The target is a DUF4440 domain-containing protein from an Actinomycetes bacterium, or possibly one domain of it. Its binding site spans a helix, the loop that follows, and neighboring strands and turns.

Target sequence: MPELPPPSRSARLAPARECRVPRRSNEREERHVSARTRALIDDFAQAWAARDLDRLMELMSDDCRFRASLGTEPGTTFEGRDEVRHGFRLFLGPADAPVLHTDSEVTLAADDFAVTRWTVHVPQPDGSVSFVRGCDIFEIADGRIALKDTYRKVVGDLPAEPD

Starting binder, a 71-residue minibinder: MTPRQKALFFIIRLIVDMPLDEESIKSEVREIIKELREAGDEEMLEKYKAWVRELLEAFGYSEEFIEEVFE

Predicted starting complex, target first:
């Protein structure tokens, strides 16, 4: 059961460099706000795993957008709370469908921006497991998610054997 | 798997963007519809067709292709 070590200390500690004339951000406040963004994204991931649509929408801003990783260029986009709610319902799948195991990591959390990297484990009929990997880019406004922009890694036939 | 389980799993696979080409989509959807009909599971049949249609629309497939899928 390997656990990743918590990285929180490197995100937290910095001397106050700006209690002066120069323009600055307070690095302690940025880390606290970054911790708030990480908590927001963690709350979103928990709601997603639970298919808790009402909670998901509580975390979204009033003028939110959801860009799915599928569709024709520029990708299928759901704009505003009603369309985003519909898109989330659709991409969560039916309530009685299996919930696939997903590994997710917040790789960046800033005041107005976050990035996750994820892997969905997809059981196959032959008993093997395939993987779908991607990342989400989040824009944050006023402590809520203004944009969820989803990308997935394309996997196709290559001249070489699959790994 | 039962036909109901196959239908639900296919919906999830379609959401997750399994590498399915158009012929595979048509083939698998039609097979699952056939199995649901044979099982008499009218509730799941109706739900499956509606969900798959909404997903294909959201993915940007043409109406012509979608109609072919459900032929």
């Amino acid at each position: 059961m390997p656990e990743l070590p918590p990285p929180s200390r490197s995100a937290r500690l910095a001397p106050a460099r700006e209690c002066r004339v120069p323009r600055r951000s307070n690095e302690r406040e940025e880390r606290h706000v970054s911790a708030r963004t990480r908590a927001l994204i963690d709350d979103f991931a928990q709601a997603w795993a639970a298919r808790d649509l009402d909670r998901l929408m509580e975390l979204m801003s009033d003028d939110c957008r959801f860009r799915a990783s599928l569709g024709t260029e520029p990708g299928t986009t759901f704009e505003g709370r009603d369309e985003v709610r519909h898109g989330f319902r659709l991409f969560l799948g039916p309530a009685d469908a299996p919930v696939l195991h997903t590994d997710s990591e917040v790789t960046l959390a800033a005041d107005d921006f976050a990035v996750t990297r994820w892997t969905v484990h997809v059981p196959q009929p032959d008993g093997s497991v395939s993987f779908v990997r991607g990342c989400d880019i989040f824009e944050i406004a006023d402590g809520r998610i203004a944009l969820k922009d989803t990308y997935r890694k394309v996997v196709g036939d290559l001249p070489a054997e699959p790994d | 798997m039962t036909p109901r389980q196959k239908a639900l799993f296919f919906i999830i696979r379609l959401i997750v963007d399994m590498p399915l080409d158009e012929e595979s989509i048509k083939s698998e959807v039609r097979e699952i519809i056939k199995e649901l009909r044979e099982a008499g599971d009218e509730e799941m049949l109706e739900k499956y067709k509606a969900w798959v249609r909404e997903l294909l629309e959201a993915f940007g497939y043409s109406e012509e292709f979608i109609e072919e899928v459900f032929e």

The binder's first helix lies along the target's P94 to L100 loop and reaches toward V132 and R152. Its third helix faces target R89, L90 and F91, ending near L70 and T76.

All structures and binding verdicts here come from calculation, not from experiment. Each mutant is built on, and compared with, the leading design at that point, the incumbent. Swapped residues always belong to the binder.

## Mutant 1: M18->I

M18, in the loop after the first helix, has no consistent contact with the target. Swapping it for isoleucine is predicted to be neutral. I18 reaches target L70, but this hydrophobic contact brings no evident gain, and the starting design remains the incumbent.

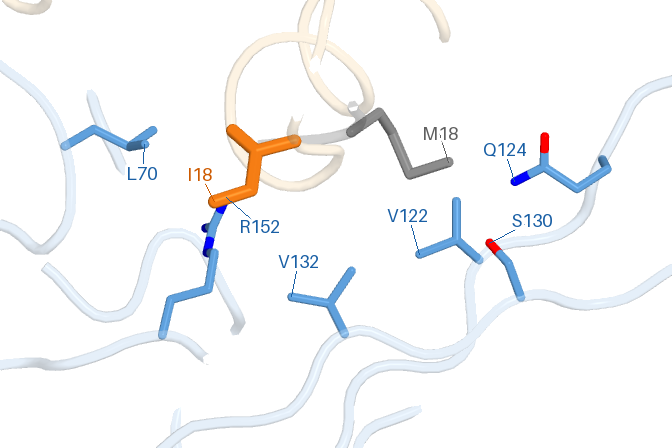
M18->I near target L70, V132 and R152, with the old side chain gray, the new one orange and target residues blue. These views use one predicted model apiece and draw its polar contacts as dashes; some don't hold up in repeat predictions, and the text doesn't count them.

## Mutant 2: V16->Y, A58->Y, F59->L

In the first helix, V16 touches target V120 and V132 and hydrogen-bonds to R152 through its backbone. In the third, A58 makes a backbone hydrogen bond to target T76, while F59 rests against L70 and F91.

The combination is predicted to impair binding. Y16 meets target L100, V120 and V122, Y58 spreads across a patch including L70, T76, F78 and F91, and L59 keeps only L70. The tyrosines may be too bulky, though no swap is tested alone.

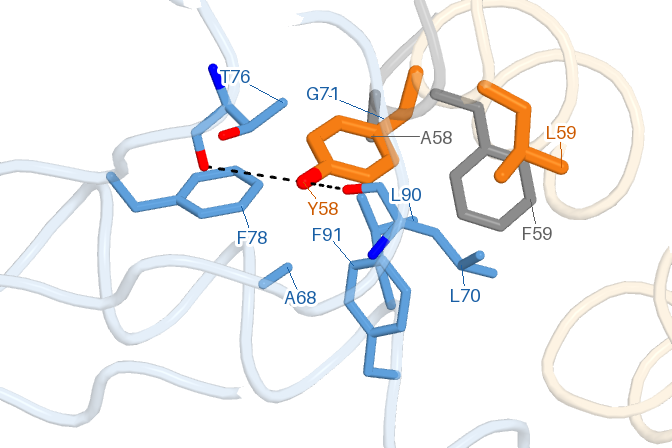
A58->Y and F59->L beside target L70, T76, F78 and F91.

## Mutant 3: F9->Y, I15->M, F59->M

First-helix residues F9 and I15 touch target P98 and P123, and target F91, respectively. F59 again starts against L70 and F91.

This mutant is far inferior by the score. Y9 trades its proline packing for a hydrogen bond to the target's P123 backbone, M15 reaches G93 as well as F91, and M59 lets go of F91. Flexible methionines may fit these surfaces less snugly, but the cause cannot be singled out.

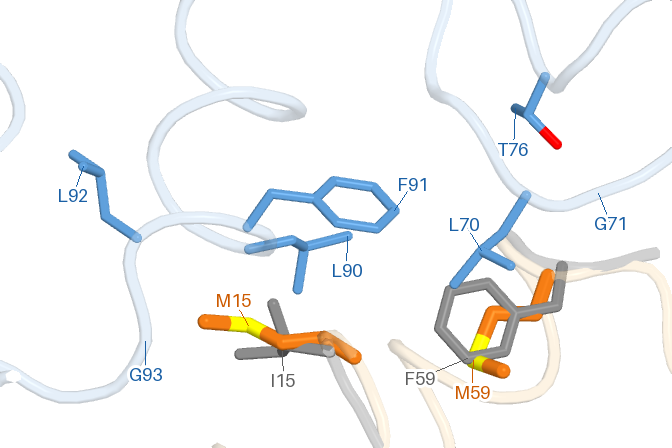
I15->M and F59->M with target L70, F91 and G93.

## Mutant 4: L8->N, K47->Q, F59->A

L8, in the first helix, lies against target P94, D96 and A97. K47, in the third, touches P94 and forms a salt bridge with D96, and F59 covers L70 and F91.

Together the swaps are predicted to improve binding, and this mutant becomes the incumbent. N8 hydrogen-bonds to target D96, while Q47 only grazes the loop. A59 still meets L70, and binder A58 now reaches F91. An amide plausibly suits the acidic loop, and removing the ring may let the third helix settle, but the credit belongs to the trio.

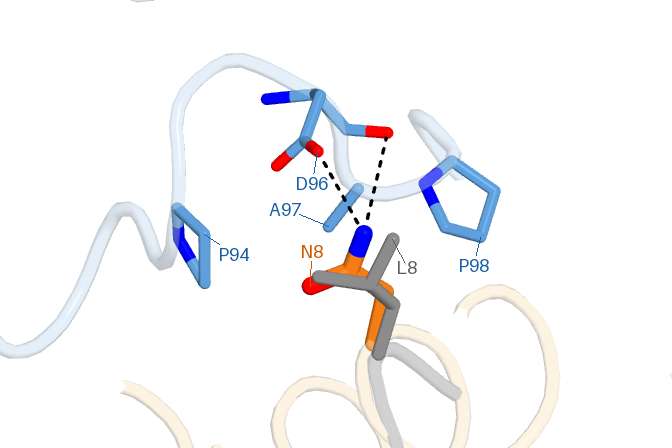
L8->N next to target P94, D96, A97 and P98.

## Mutant 5: W51->F

W51, in the third helix, lies across target R89, L90, G93 and P94 and hydrogen-bonds to the L90 backbone. Phenylalanine here is predicted to diminish binding sharply, so the incumbent stays.

F51 retains L90, G93 and P94 but loses R89 and the hydrogen bond. Binder contacts with target H86 and L70 also lapse. Tryptophan's broader ring and its NH donor probably both matter, and phenylalanine offers neither.

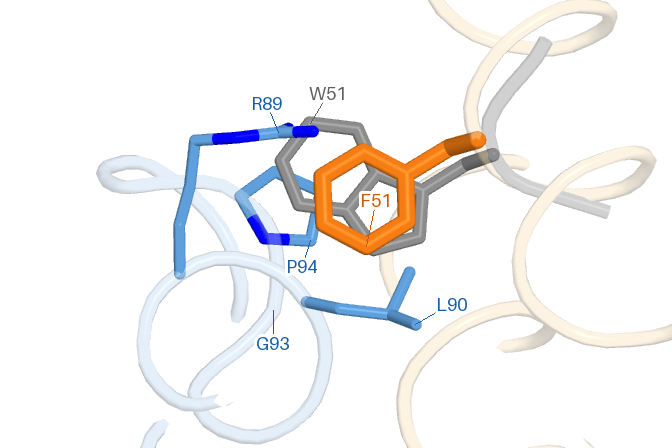
W51->F against target R89, L90, G93 and P94.

## Mutant 6: A59->M

A59, at the end of the third helix, touches target L70. Lengthening it to methionine is predicted to be deleterious. M59 finds no partner beyond L70, which suggests that extra bulk here is a burden without a return.

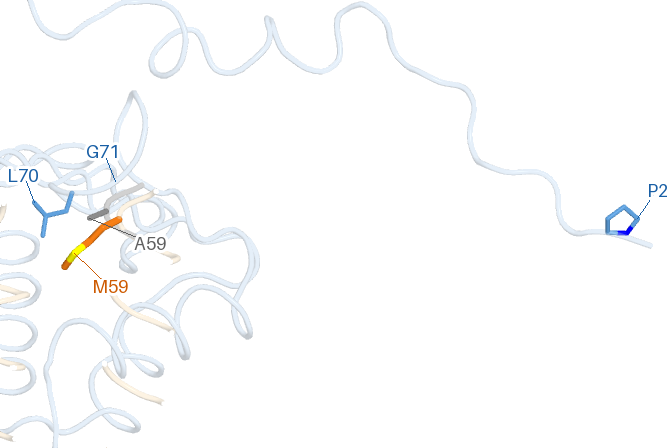
A59->M near target L70 and G71.

## Mutant 7: A58->V

A58 touches target F91 and hydrogen-bonds to T76 through its backbone. With valine in its place, the design is superior by the score and takes over as incumbent.

V58 keeps the hydrogen bond and nestles among target T76, F78, L90 and F91. Its compact, branched side chain appears to fill a small hydrophobic hollow that alanine leaves partly empty.

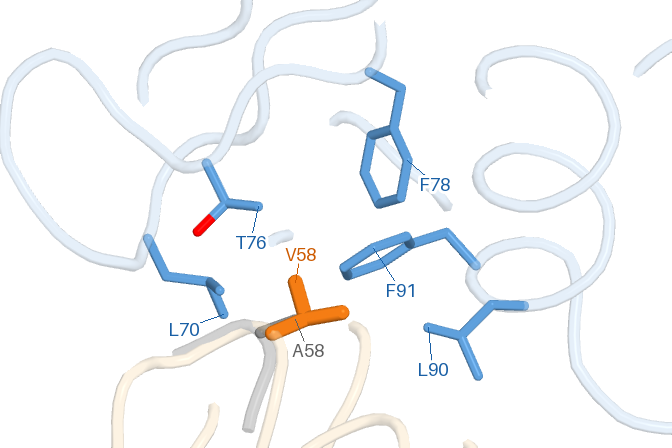
A58->V among target T76, F78, L90 and F91.

## Mutant 8: N8->L, I15->S, V16->Q

All three swaps fall in the first helix. N8 hydrogen-bonds to target D96, I15 touches F91, and V16 sits against V120 and V132.

The set is predicted to impair binding severely. L8 touches the loop without the hydrogen bond, S15 scarcely reaches F91, and Q16 moves to L100 and V122. A likely reading is mismatched chemistry, with polar groups facing greasy surfaces and a greasy group facing an aspartate.

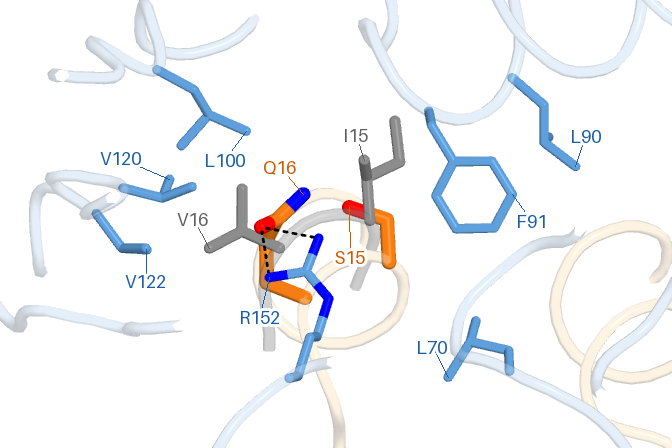
I15->S and V16->Q near target F91, L100, V122 and R152.

## Mutant 9: N8->L, F9->L, A59->E

In the incumbent, N8 bonds to target D96, F9 touches P123, and A59 touches L70. Replacing them is predicted to be strongly deleterious.

L8 cannot bond to D96, and L9 only skims P123. E59 exchanges its L70 contact for a hydrogen bond to the target's G71 backbone, and binder W51 loses its bond to L90. Placing a charge beside L70 may be costly, although the other swaps could contribute.

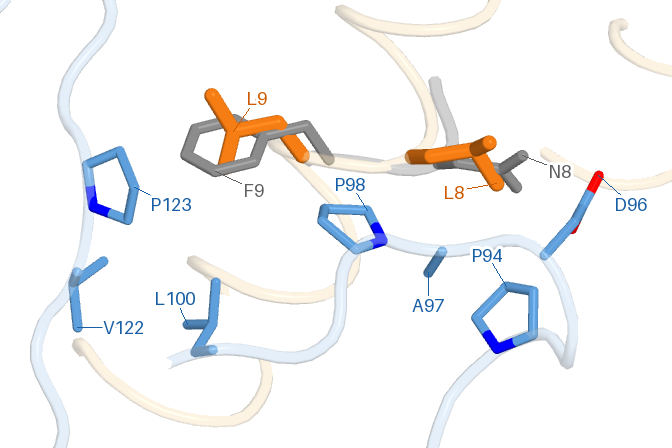
N8->L and F9->L near target P94, D96, A97 and P123.

## Mutant 10: V16->F

V16 rests against target V120 and V132. Changing it to phenylalanine is predicted to diminish binding.

F16 touches L100, V120 and V122 and makes a backbone hydrogen bond to R152, while binder D17 shifts from V132 to Q124. The contacts show no obvious defect, but a ring may crowd this spot, as the earlier tyrosine may have.

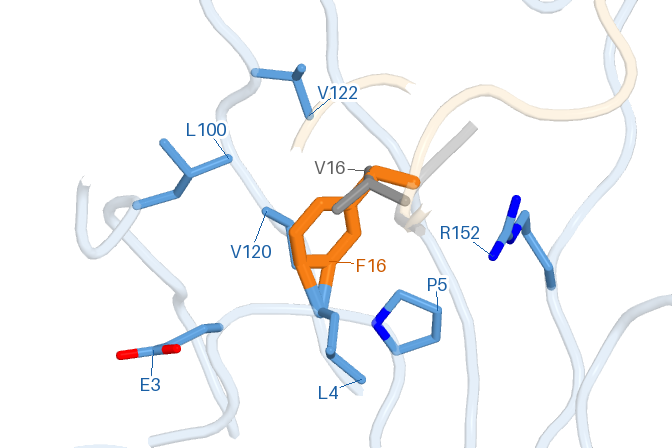
V16->F with target L100, V120, V122 and R152.

## Mutant 11: F9->N, V16->A, D17->Q

F9 touches target P123, and V16 touches V120 and V132. D17, at the end of the first helix, meets V132 and forms a salt bridge with R152.

These swaps are predicted to boost binding, making this the new incumbent. N9 only brushes target P98, but A16 and Q17 both meet V122, and Q17 hydrogen-bonds to Q124. The backbones of binder A16 and M18 bond to R152, and binder R13 reaches P125. A smaller residue at 16 may let the helix seat more closely, though the gain is shared among the swaps.

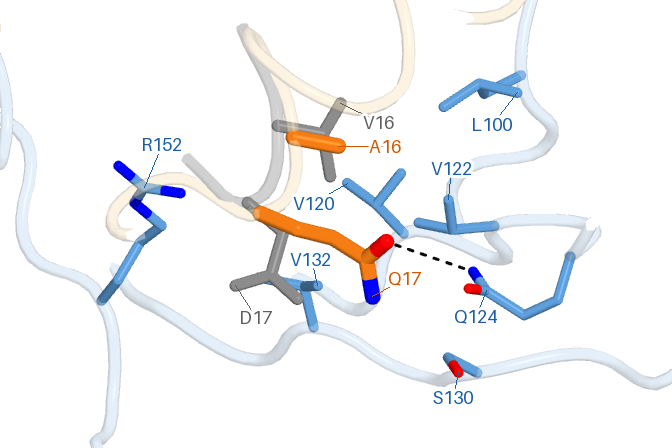
V16->A and D17->Q near target V122, Q124, V132 and R152.

## Mutant 12: N8->L, M18->I, W51->F

N8 hydrogen-bonds to target D96, and W51 to the L90 backbone. M18 now touches L70 and bonds to R152 through its own backbone.

By the score, this mutant is greatly inferior. I18 preserves methionine's contacts, but L8 and F51 each give up a hydrogen bond, and F51 loses R89. The tryptophan swap is the leading suspect, given its large effect alone.

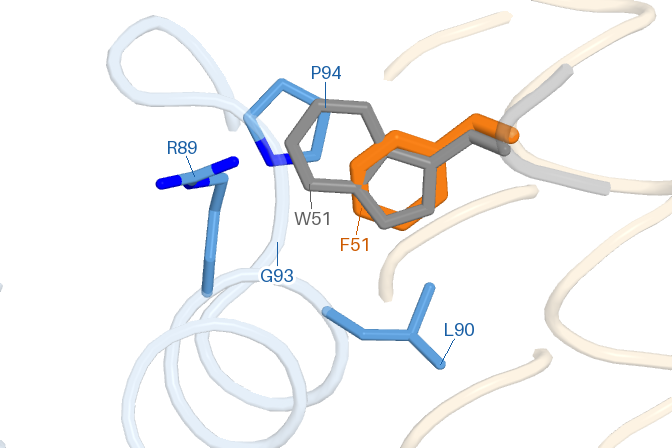
W51->F beside target R89, L90, G93 and P94.

## Mutant 13: M18->A

M18 offers its side chain to target L70 and its backbone to R152. Trimming it to alanine is predicted to be neutral, and the incumbent is kept. A18 loses L70 yet holds the R152 bond, so the backbone seems to matter more here than the side chain.

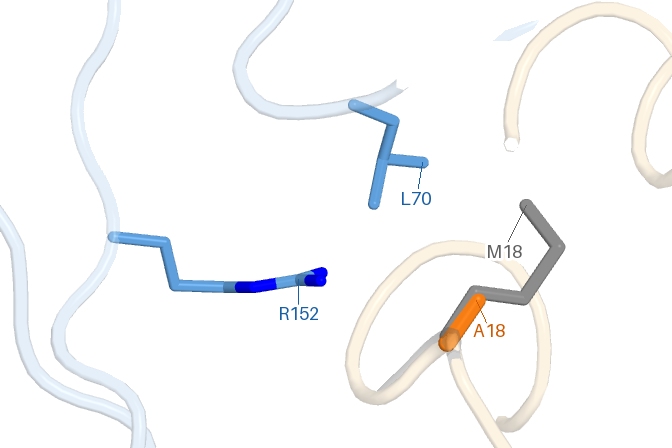
M18->A with target L70 and R152.

## Mutant 14: A59->S

A59 sits against target L70. Serine is predicted to leave binding essentially unchanged, so alanine stays. S59 keeps the same contact, suggesting that this position accepts a little polarity when the side chain remains small.

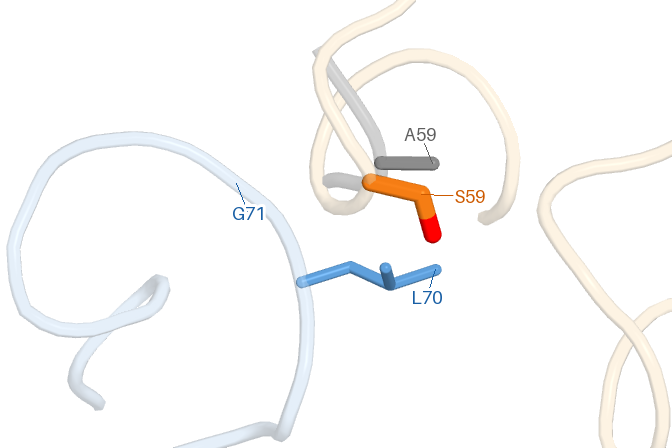
A59->S near target L70 and G71.

## Mutant 15: A16->S, W51->S, V58->I

A16 touches target V122 and bonds to R152, W51 spans R89, L90, G93 and P94, and V58 occupies the hollow by F78 and F91.

The mutant is predicted to be highly deleterious, and the binder shifts position. S51 has no lasting target contact, S16 moves to V132, and I58 leaves the hollow for L70. Losing the tryptophan could explain much of this, so the result says little about isoleucine itself.

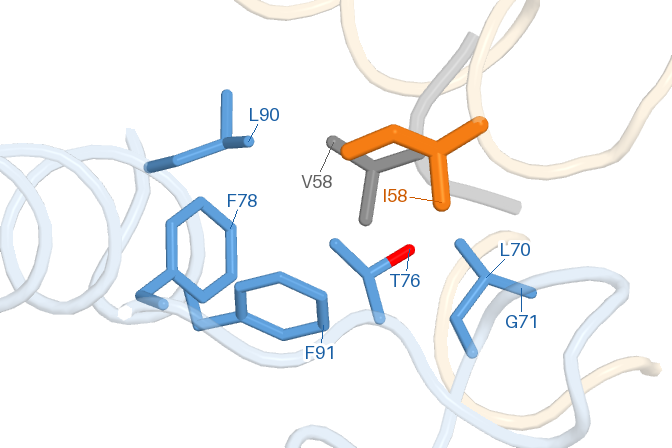
V58->I with target L70, T76, F78, L90 and F91.

## Mutant 16: Q17->G, M18->I, W51->F

Q17 touches target V122 and bonds to Q124, M18 engages L70 and R152, and W51 bonds to the L90 backbone. The replacement is inferior by the score.

G17 makes only glancing contacts, I18 swings to V122 and V132, and F51 again lacks the hydrogen bond. The drop is smaller than with the other F51 mutants. The rearranged loop might compensate in part, but the contacts do not settle it.

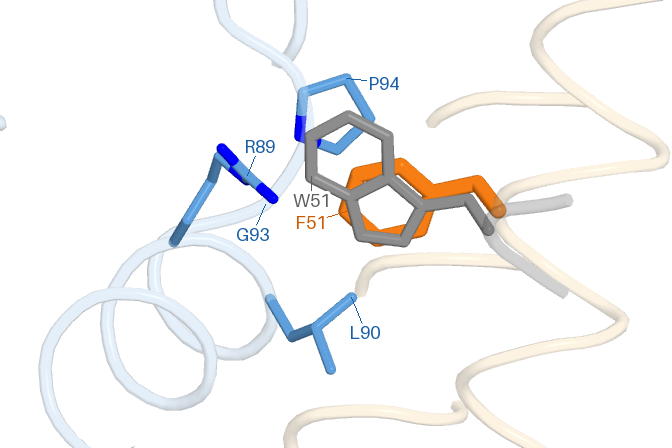
W51->F alongside target R89, L90, G93 and P94.

## Mutant 17: I12->V, R13->P, L55->A

In the first helix, I12 touches target A97 and L100, and R13 touches P125. L55, in the third, rests against L90.

These swaps are predicted to impair binding drastically. The binder can no longer be placed reliably, so there are no new contacts to interpret. Proline probably disrupts the helix, while the other swaps remove hydrophobic bulk.

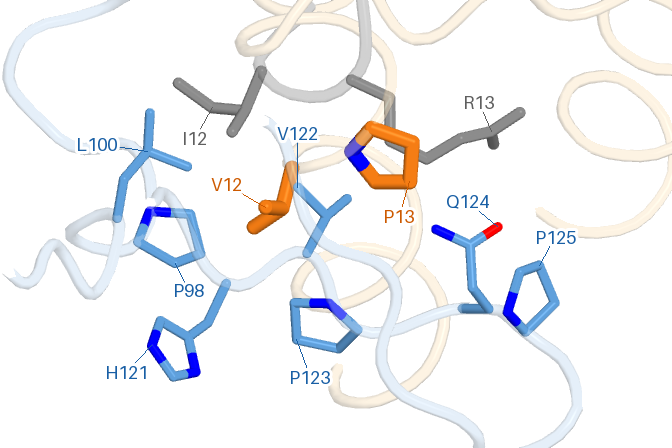
I12->V and R13->P near target P98, L100, P123 and P125.

## What the target wants

Mutant 11 is the best design overall, far superior to the start by the score and with a confidently predicted interface. It carries L8->N, F9->N, V16->A, D17->Q, K47->Q, A58->V and F59->A.

Final sequence: MTPRQKANNFIIRLIAQMPLDEESIKSEVREIIKELREAGDEEMLEQYKAWVRELLEVAGYSEEFIEEVFE

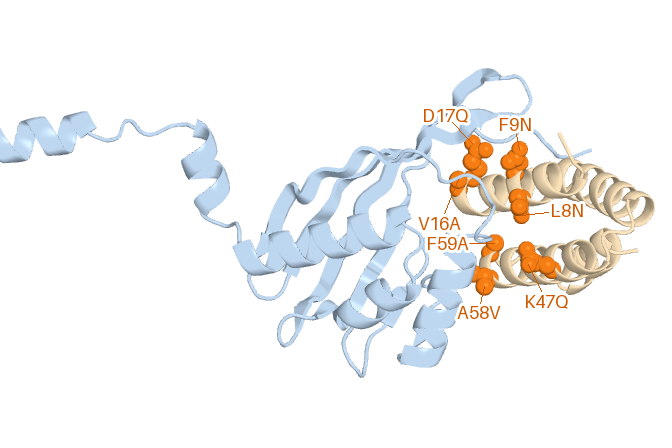
The final complex, with the target pale blue, the binder pale orange and side chains that differ from the start as orange spheres.

On the binder's third helix, the predictions favor tryptophan at 51, to cover the end of the target's helix and hydrogen-bond to the L90 backbone. They favor valine at 58 for the hollow by target F78 and F91, and a small residue, alanine or serine, at 59 beside L70. These preferences rest on single swaps.

On the first helix, where the evidence comes mostly from combinations, they favor asparagine at 8 facing target D96, alanine at 16 against V122, and glutamine at 17 reaching Q124. The model also retains binder R4's salt bridge to D96 and the hydrophobic contacts of binder I11, I12, I15 and L55. Position 18 tolerates different side chains, with its backbone bonding to target R152.

The predictions discourage replacing W51, putting an aromatic ring at 16 or a long side chain at 59, and, less certainly, introducing proline into the first helix. They reward a close fit more consistently than added bulk.